Nanobody substitutions against a Rho-binding antiterminator

A histidine on a strand, amid hydrophobic and charged neighbours, marks the site considered here on the Rho-binding antiterminator from Pseudoteredinibacter isoporae.

Target sequence: MLSCQIYDVLELCCIYHLAIKVELESGQCVHGVPSDLGKDHSGDEILEILLHAVPSKTKHAIKLSQIVSIEALVQNPHFDKVEFLPENKK

Starting nanobody: QVQLVESGGGLVQAGGSLRLSCAASGSTFGIALMGWYRQAPGKQREVVATSLDEDEIYYADSVKGRFTISRDNDKNTVDLQMNNLKPEDTADYYCRADQDSSIDRSSDYWGQGTQVTVSS

Modelled complex:
Amino acid sequence: MLSCQIYDVLELCCIYHLAIKVELESGQCVHGVPSDLGKDHSGDEILEILLHAVPSKTKHAIKLSQIVSIEALVQNPHFDKVEFLPENKK
Amino acid sequence: QVQLVESGGGLVQAGGSLRLSCAASGSTFGIALMGWYRQAPGKQREVVATSLDEDEIYYADSVKGRFTISRDNDKNTVDLQMNNLKPEDTADYYCRADQDSSIDRSSDYWGQGTQVTVSS
């Protein structure tokens, strides 16, 4: 379960269209502009994001449970990087 | 693997201009972000300018109107035109390239840096 502070950062990214780098549990990293928070039809929490990928930008839904970190790619007063996993043992 | 080579740094008087260049080589397919960061002695690294694509260019407030980032995806280069330079712009400038990664590949690459010194 993610903290309220993480949900607040994600919401700010969506409201202000802040470009971010998302690191996934798989080790995959993707870049894009978030647009919304929601749930899929199975009830899993998702981040809706326009990914900047070759050959074209594509809209994706990323399950929040799969996110390890987000990093701001633009200067903003709210955050530089947020880790989604607890600081204790990994 | 991506290799980044910066050039264009040096010593310049306040009010002057420099153009930094960064060329990416190697496995450059899928680079999403290119940008410039800087770190002055004793300070934290900070973003200067980033380009996510042609239309998503971002600048730090301290350089807006003075610095211009430009990106050439055919050559895999990113340049930073720095005008009206100030002593507070003195720093090591680092090029960054970040790929959309597949599983088991590094996606985030940094150059070795180029020193910019602005004298008063």
């Amino acid at each position: 379960m993610l903290s309220c502070q993480i949900y607040d950062v994600l919401e700010l990214c969506c409201i202000y269209h802040l470009a971010i780098k998302v690191e996934l549990e798989s080790g995959q990293c993707v870049h894009g502009v978030p647009s919304d928070l929601g749930k899929d039809h199975s009830g899993d929490e998702i981040l809706e994001i326009l990914l900047h990928a070759v050959p074209s930008k594509t809209k994706h839904a990323i399950k929040l449970s799969q996110i390890v970190s987000i990093e701001a790619l633009v200067q903003n007063p709210h955050f530089d990087k947020v880790e989604f996993l607890p600081e204790n043992k990994k | 693997q991506v290799q980044l080579v910066e050039s264009g740094g040096g010593l310049v008087q306040a009010g002057g201009s420099l153009r930094l260049s960064c060329a990416a080589s190697g496995s450059t397919f899928g680079i999403a972000l290119m940008g410039w960061y800087r770190q002055a002695p004793g300070k934290q690294r900070e973003v200067v300018a980033t380009s996510l694509d042609e239309d998503e260019i971002y600048y730090a407030d301290s350089v807006k109107g003075r610095f211009t980032i430009s990106r050439d995806n055919d050559k895999n280069t990113v340049d930073l035109q720095m005008n009206n330079l100030k002593p507070e712009d003195t720093a090591d400038y680092y090029c960054r390239a970040d790929q959309d990664s597949s599983i088991d590949r590094s996606s985030d690459y940094w150059g070795q840096g180029t020193q910019v010194t602005v004298s008063s």

All structures and binding effects here are computed, and would take experiments to confirm. Numbering runs sequentially along each chain, without an antibody scheme. Every substitution is made in the binder's working design, the best so far, which initially has no reliable placement on the target.

What does Ser101Val in CDR3, where the serine's contacts are unknown, mean for binding? Predicted binding is reduced, and the starting design stays. The variant cannot be placed reliably either, so no contact explains the loss.

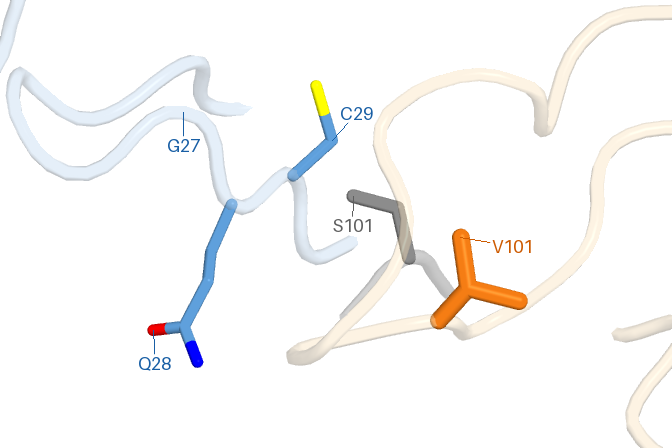
Ser101Val near target Gly27, Gln28 and Cys29, with the old side chain gray, the new one orange and target residues blue. Dashes in these pictures mark polar contacts in a single prediction; the text counts only contacts that most of the models share.

Does Ser101Gly, at the same unplaced serine, do anything to binding? Yes, it weakens predicted binding and is dropped. The complex remains too uncertain to suggest why.

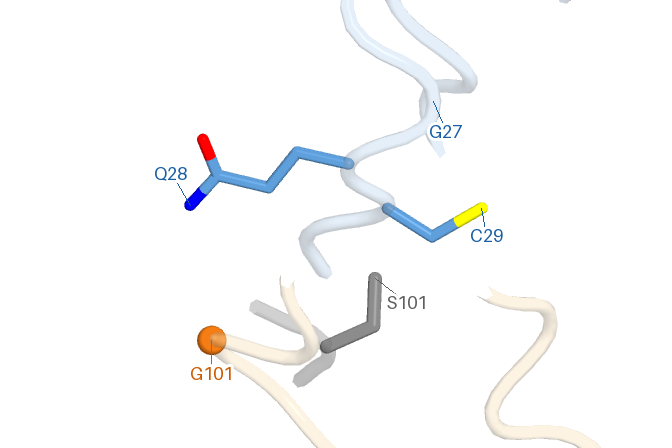
Ser101Gly near target Gly27, Gln28 and Cys29.

Do Leu33Pro in CDR1 and Ile103Val and Ser107Glu in CDR3, all at positions without established contacts, together improve or spoil binding? They are predicted to spoil it and are discarded. With no dependable structure, none can be singled out.

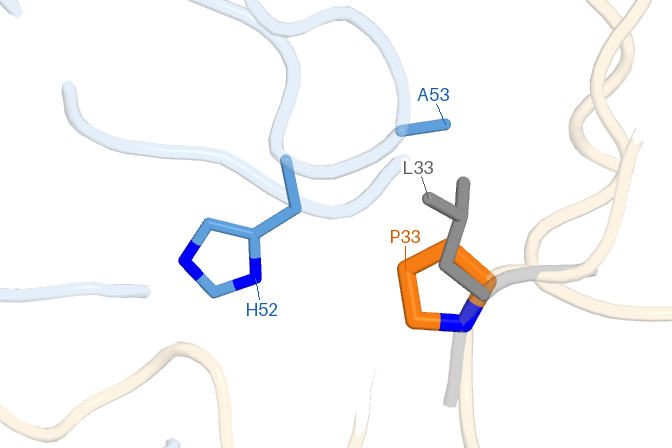
Leu33Pro near target His52 and Ala53, with the old binder laid onto the new pose.

What follows from Leu33Phe alone, replacing a leucine with no known partners? Predicted binding is enhanced, and this becomes the working design. The binder now has a credible placement, with Phe33 against target Leu73. The broad aromatic ring plausibly covers this hydrophobic spot better than leucine does.

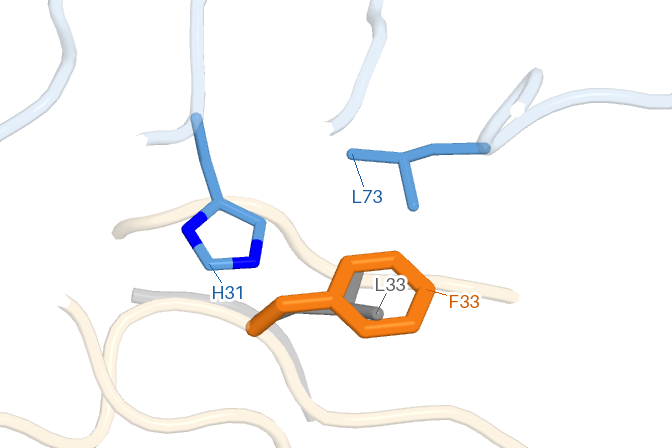
Leu33Phe near target His31 and Leu73.

Binder Ser101 now shares a backbone-to-backbone hydrogen bond with target Cys29. Does Ser101Gly make any difference here? Yes, it weakens predicted binding, so serine stays. The placement becomes uncertain again. Glycine can form the same bond, but its flexibility may make this loop harder to hold in position.

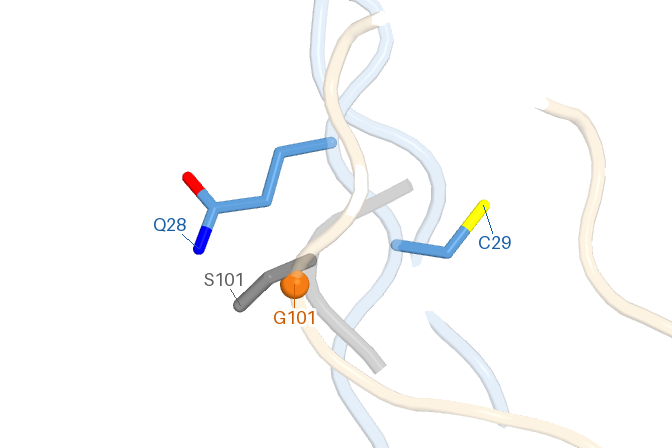
Ser101Gly near target Gln28 and Cys29.

In CDR2, Tyr58 rests against target Val74 and Gln75 and hydrogen-bonds to the latter's backbone. Does Tyr58His help or harm? It improves predicted binding and is kept. His58 still touches Val74, while binder Asp53 gains a hydrogen bond to target His52, and the backbone of framework Asp61 gains one to target Gln75. Binder Ser101 loses its backbone pairing with Cys29. The smaller ring may let the binder settle more favorably.

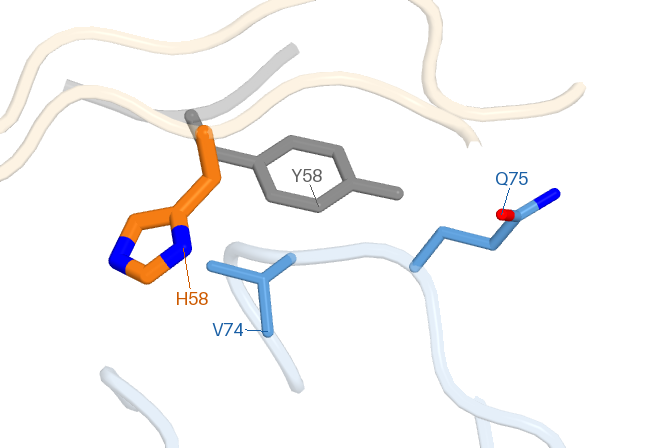
Tyr58His near target Val74 and Gln75.

Binder Thr28 in CDR1 has no lasting contact, Ser101 hydrogen-bonds to the backbone of target Cys29, and Asp108 in CDR3 forms a salt bridge with target Lys21. What is the combined effect of Thr28Ile, Ser101Gly and Asp108Glu? Computed binding is enhanced, and all three carry forward. Ile28 stays off the target, Gly101 grazes target Gln28 and Cys29, and Glu108 keeps the bridge while approaching the similarly charged target Glu71. These contacts do not explain the gain, and no single substitution earns the credit, particularly as Ser101Gly alone loses in earlier rounds.

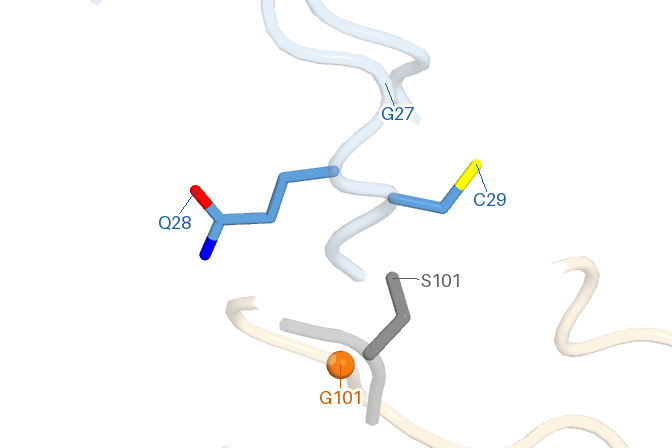
Ser101Gly near target Gly27, Gln28 and Cys29.

Leu52 in CDR2 lies against target His31, Gly32 and His52. In CDR3, Arg105 has no regular partner and Ser107 brushes target Lys21 and Cys29. Do Leu52Lys, Arg105Lys and Ser107Asn together alter binding? Yes, they greatly weaken it in the prediction and are rejected. No reliable placement survives. A charge at the snug Leu52 position is a plausible cause, though this round does not isolate it.

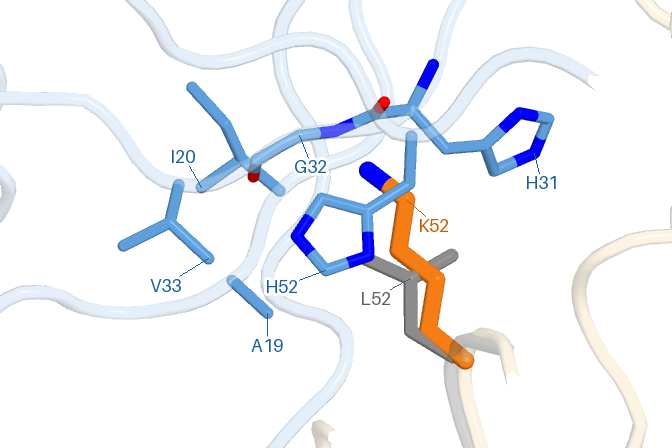
Leu52Lys laid onto the earlier design's pose, near target Ala19, His31, Gly32 and His52.

Thr50 in CDR2 hydrogen-bonds to the backbone of target Leu73. Does Thr50Trp improve or spoil binding? It is predicted to spoil it badly, so threonine stays. The variant has no dependable placement, perhaps because tryptophan removes the hydroxyl and adds more bulk than the space allows.

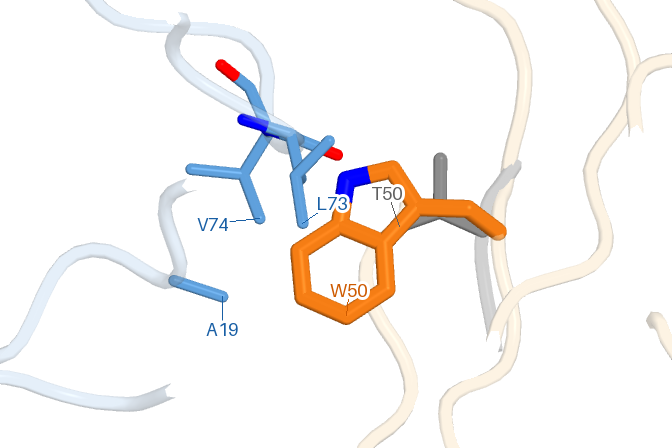
Thr50Trp laid onto the earlier design's pose, near target Ala19, Leu73 and Val74.

Binder Glu108 pairs with target Lys21 but sits near target Glu71. What is the consequence of Glu108Asn? Predicted binding is reduced, and glutamate remains. Asn108 only skims Lys21. Binder Ser102 gains a backbone pairing with target Cys29, and binder Arg105 a salt bridge with target Glu23, but these apparently cannot repay the lost attraction to Lys21.

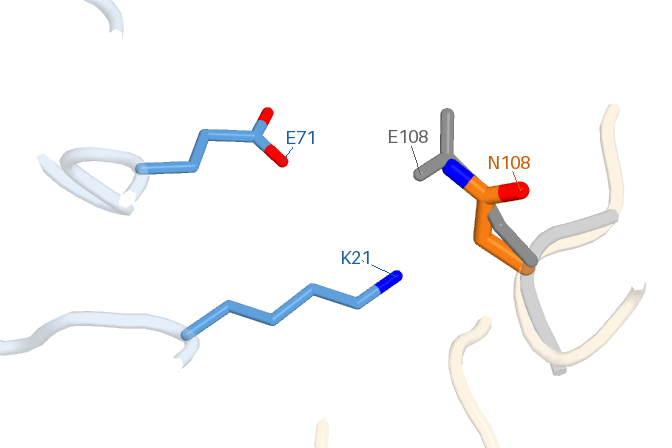
Glu108Asn near target Lys21 and Glu71.

Arg96 in CDR3 has the opposite arrangement, bridging to target Glu71 while close to the positive target Lys21. Does Arg96Glu matter? Yes, it sharply weakens modelled binding and is dropped. The binder can no longer be placed with confidence. Reversing the charge probably turns attraction to Glu71 into repulsion, in a region already rich in acidic side chains.

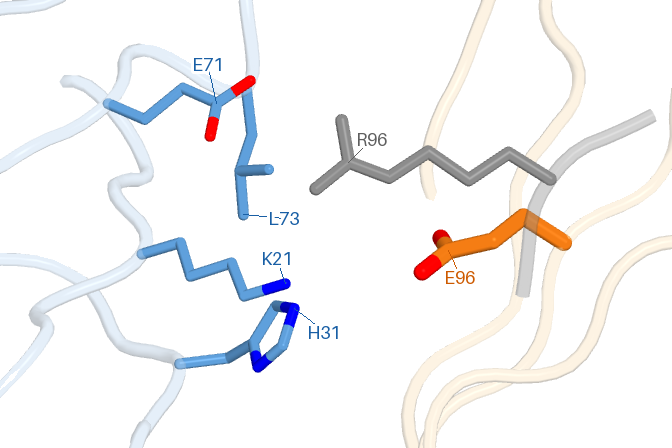
Arg96Glu near target Lys21, His31, Glu71 and Leu73.

Binder Ser107 makes only glancing contact with target Lys21 and Cys29. Does Ser107Gly help or hinder? It improves predicted binding and joins the working design. Gly107 has no persistent partner, so contacts offer no clear explanation, although glycine might ease a turn in the loop.

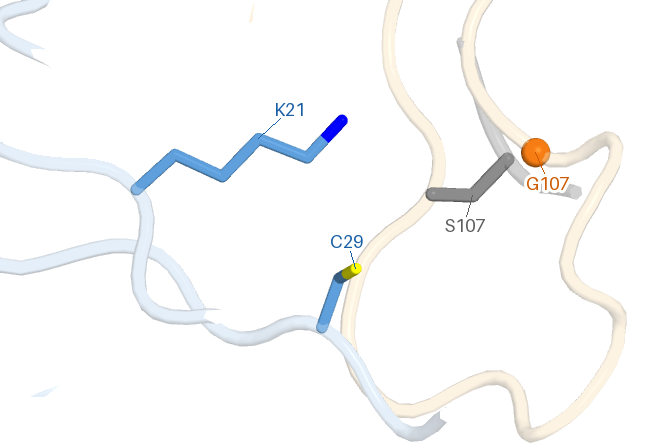
Ser107Gly near target Lys21 and Cys29.

Phe29 in CDR1 does not consistently touch the target. How does binding respond to Phe29Ser? Predicted binding is essentially unaltered, and the working design keeps phenylalanine. Serine finds no lasting partner either, which fits a position outside the interface.

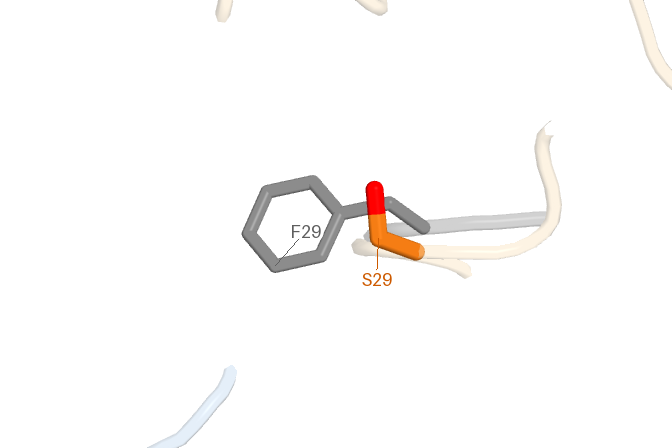
Phe29Ser, with no target residue close enough to be drawn.

Asp104 in CDR3 also lacks a stable contact. Does Asp104Gly do anything at all? Yes, it strengthens predicted binding and is adopted. Gly104 itself stays clear, but binder Asp100 and Ile103 now lean on target Ala53, and binder Ser106 hydrogen-bonds to the backbone of target Cys29. Glycine may permit a bend that brings its neighbours onto the target.

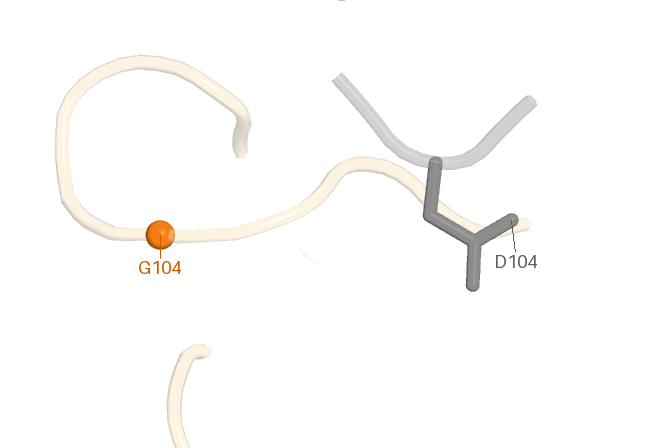
Asp104Gly, with the old binder laid onto the new pose and no target residue close enough to be drawn.

Binder Leu52 still nestles against target His31, Gly32 and His52. Does Leu52Arg improve or spoil binding? It is expected to spoil it severely, so leucine stays. The placement becomes unreliable, as in the round containing Leu52Lys. Both results suggest that this patch accommodates a long, positive side chain poorly.

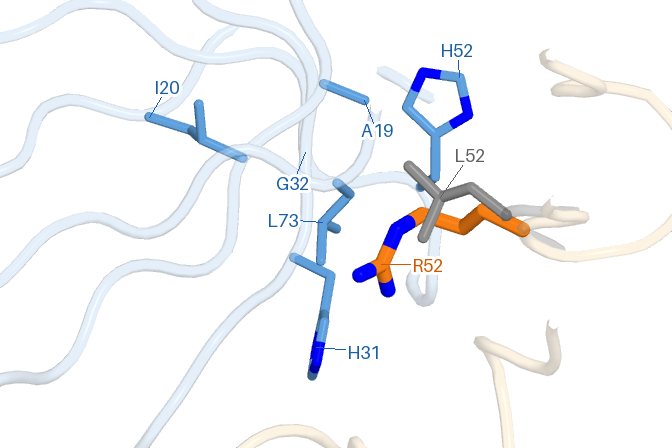
Leu52Arg laid onto the earlier design's pose, near target Ala19, His31, Gly32 and His52.

Binder Phe33 spans target His31 and Leu73. What does Phe33Val do to binding? Computed binding is reduced, and phenylalanine is retained. Val33 reaches only His31. Binder Val47, Thr50 and Leu52 gain contacts with target Val74, Leu73 and Ala19, respectively, but binder Leu52 and Asp53 lose their packing against target His31 and His52. Valine, like the original leucine, probably fills this space less well than an aromatic ring.

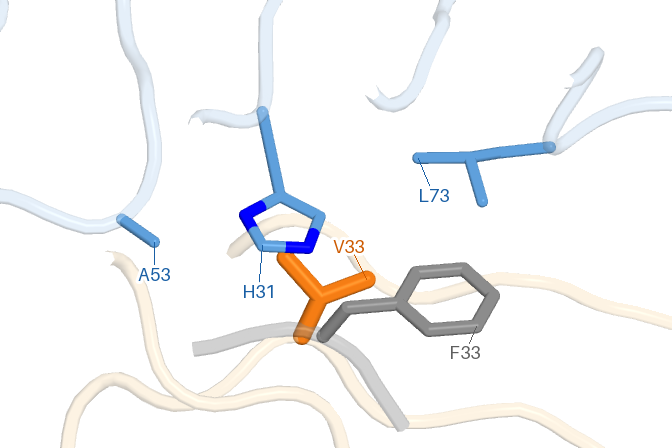
Phe33Val near target His31, Ala53 and Leu73.

The best design overall carries Thr28Ile, Leu33Phe, Tyr58His, Ser101Gly, Asp104Gly, Ser107Gly and Asp108Glu. It is predicted to bind far better than the start, through a confidently modelled interface.

Final sequence: QVQLVESGGGLVQAGGSLRLSCAASGSIFGIAFMGWYRQAPGKQREVVATSLDEDEIHYADSVKGRFTISRDNDKNTVDLQMNNLKPEDTADYYCRADQDGSIGRSGEYWGQGTQVTVSS

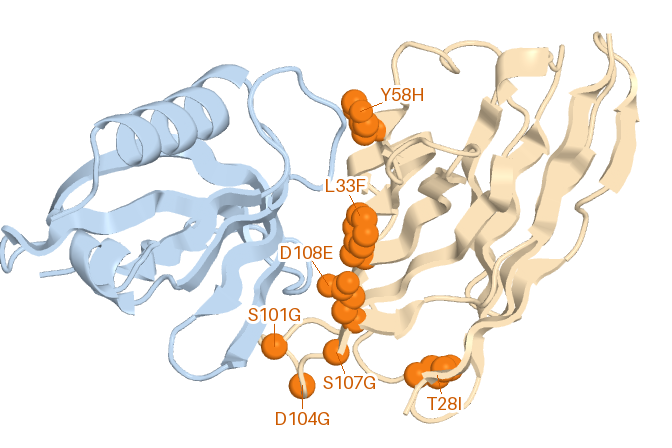
The whole final complex, with the target pale blue, the binder pale orange and side chains that differ from the start as orange spheres.

The predictions favor a binder that covers target His31 and its surroundings with an aromatic ring at position 33 and leucine at 52. Along the target loop from Leu73 to Gln75, they prefer a small hydrogen-bonding threonine at binder position 50 and histidine over tyrosine at 58. The target's Glu71 and Lys21 call for complementary charges, supplied by binder Arg96 and Glu108. Binder Asp98 and Asp100 also engage target His31, while Asp53 and Asp55 reach target His52 and Lys57, though no round tests these aspartates.

In CDR3, the predictions favor glycine at 104 and 107, possibly to help the loop fit. Binder Gly101 ends up pairing backbones with target Cys29, but is favored only as part of a combination. They argue against positive charge at binder position 52, great bulk at 50, a smaller side chain at 33, charge reversal at 96 and loss of the negative charge at 108.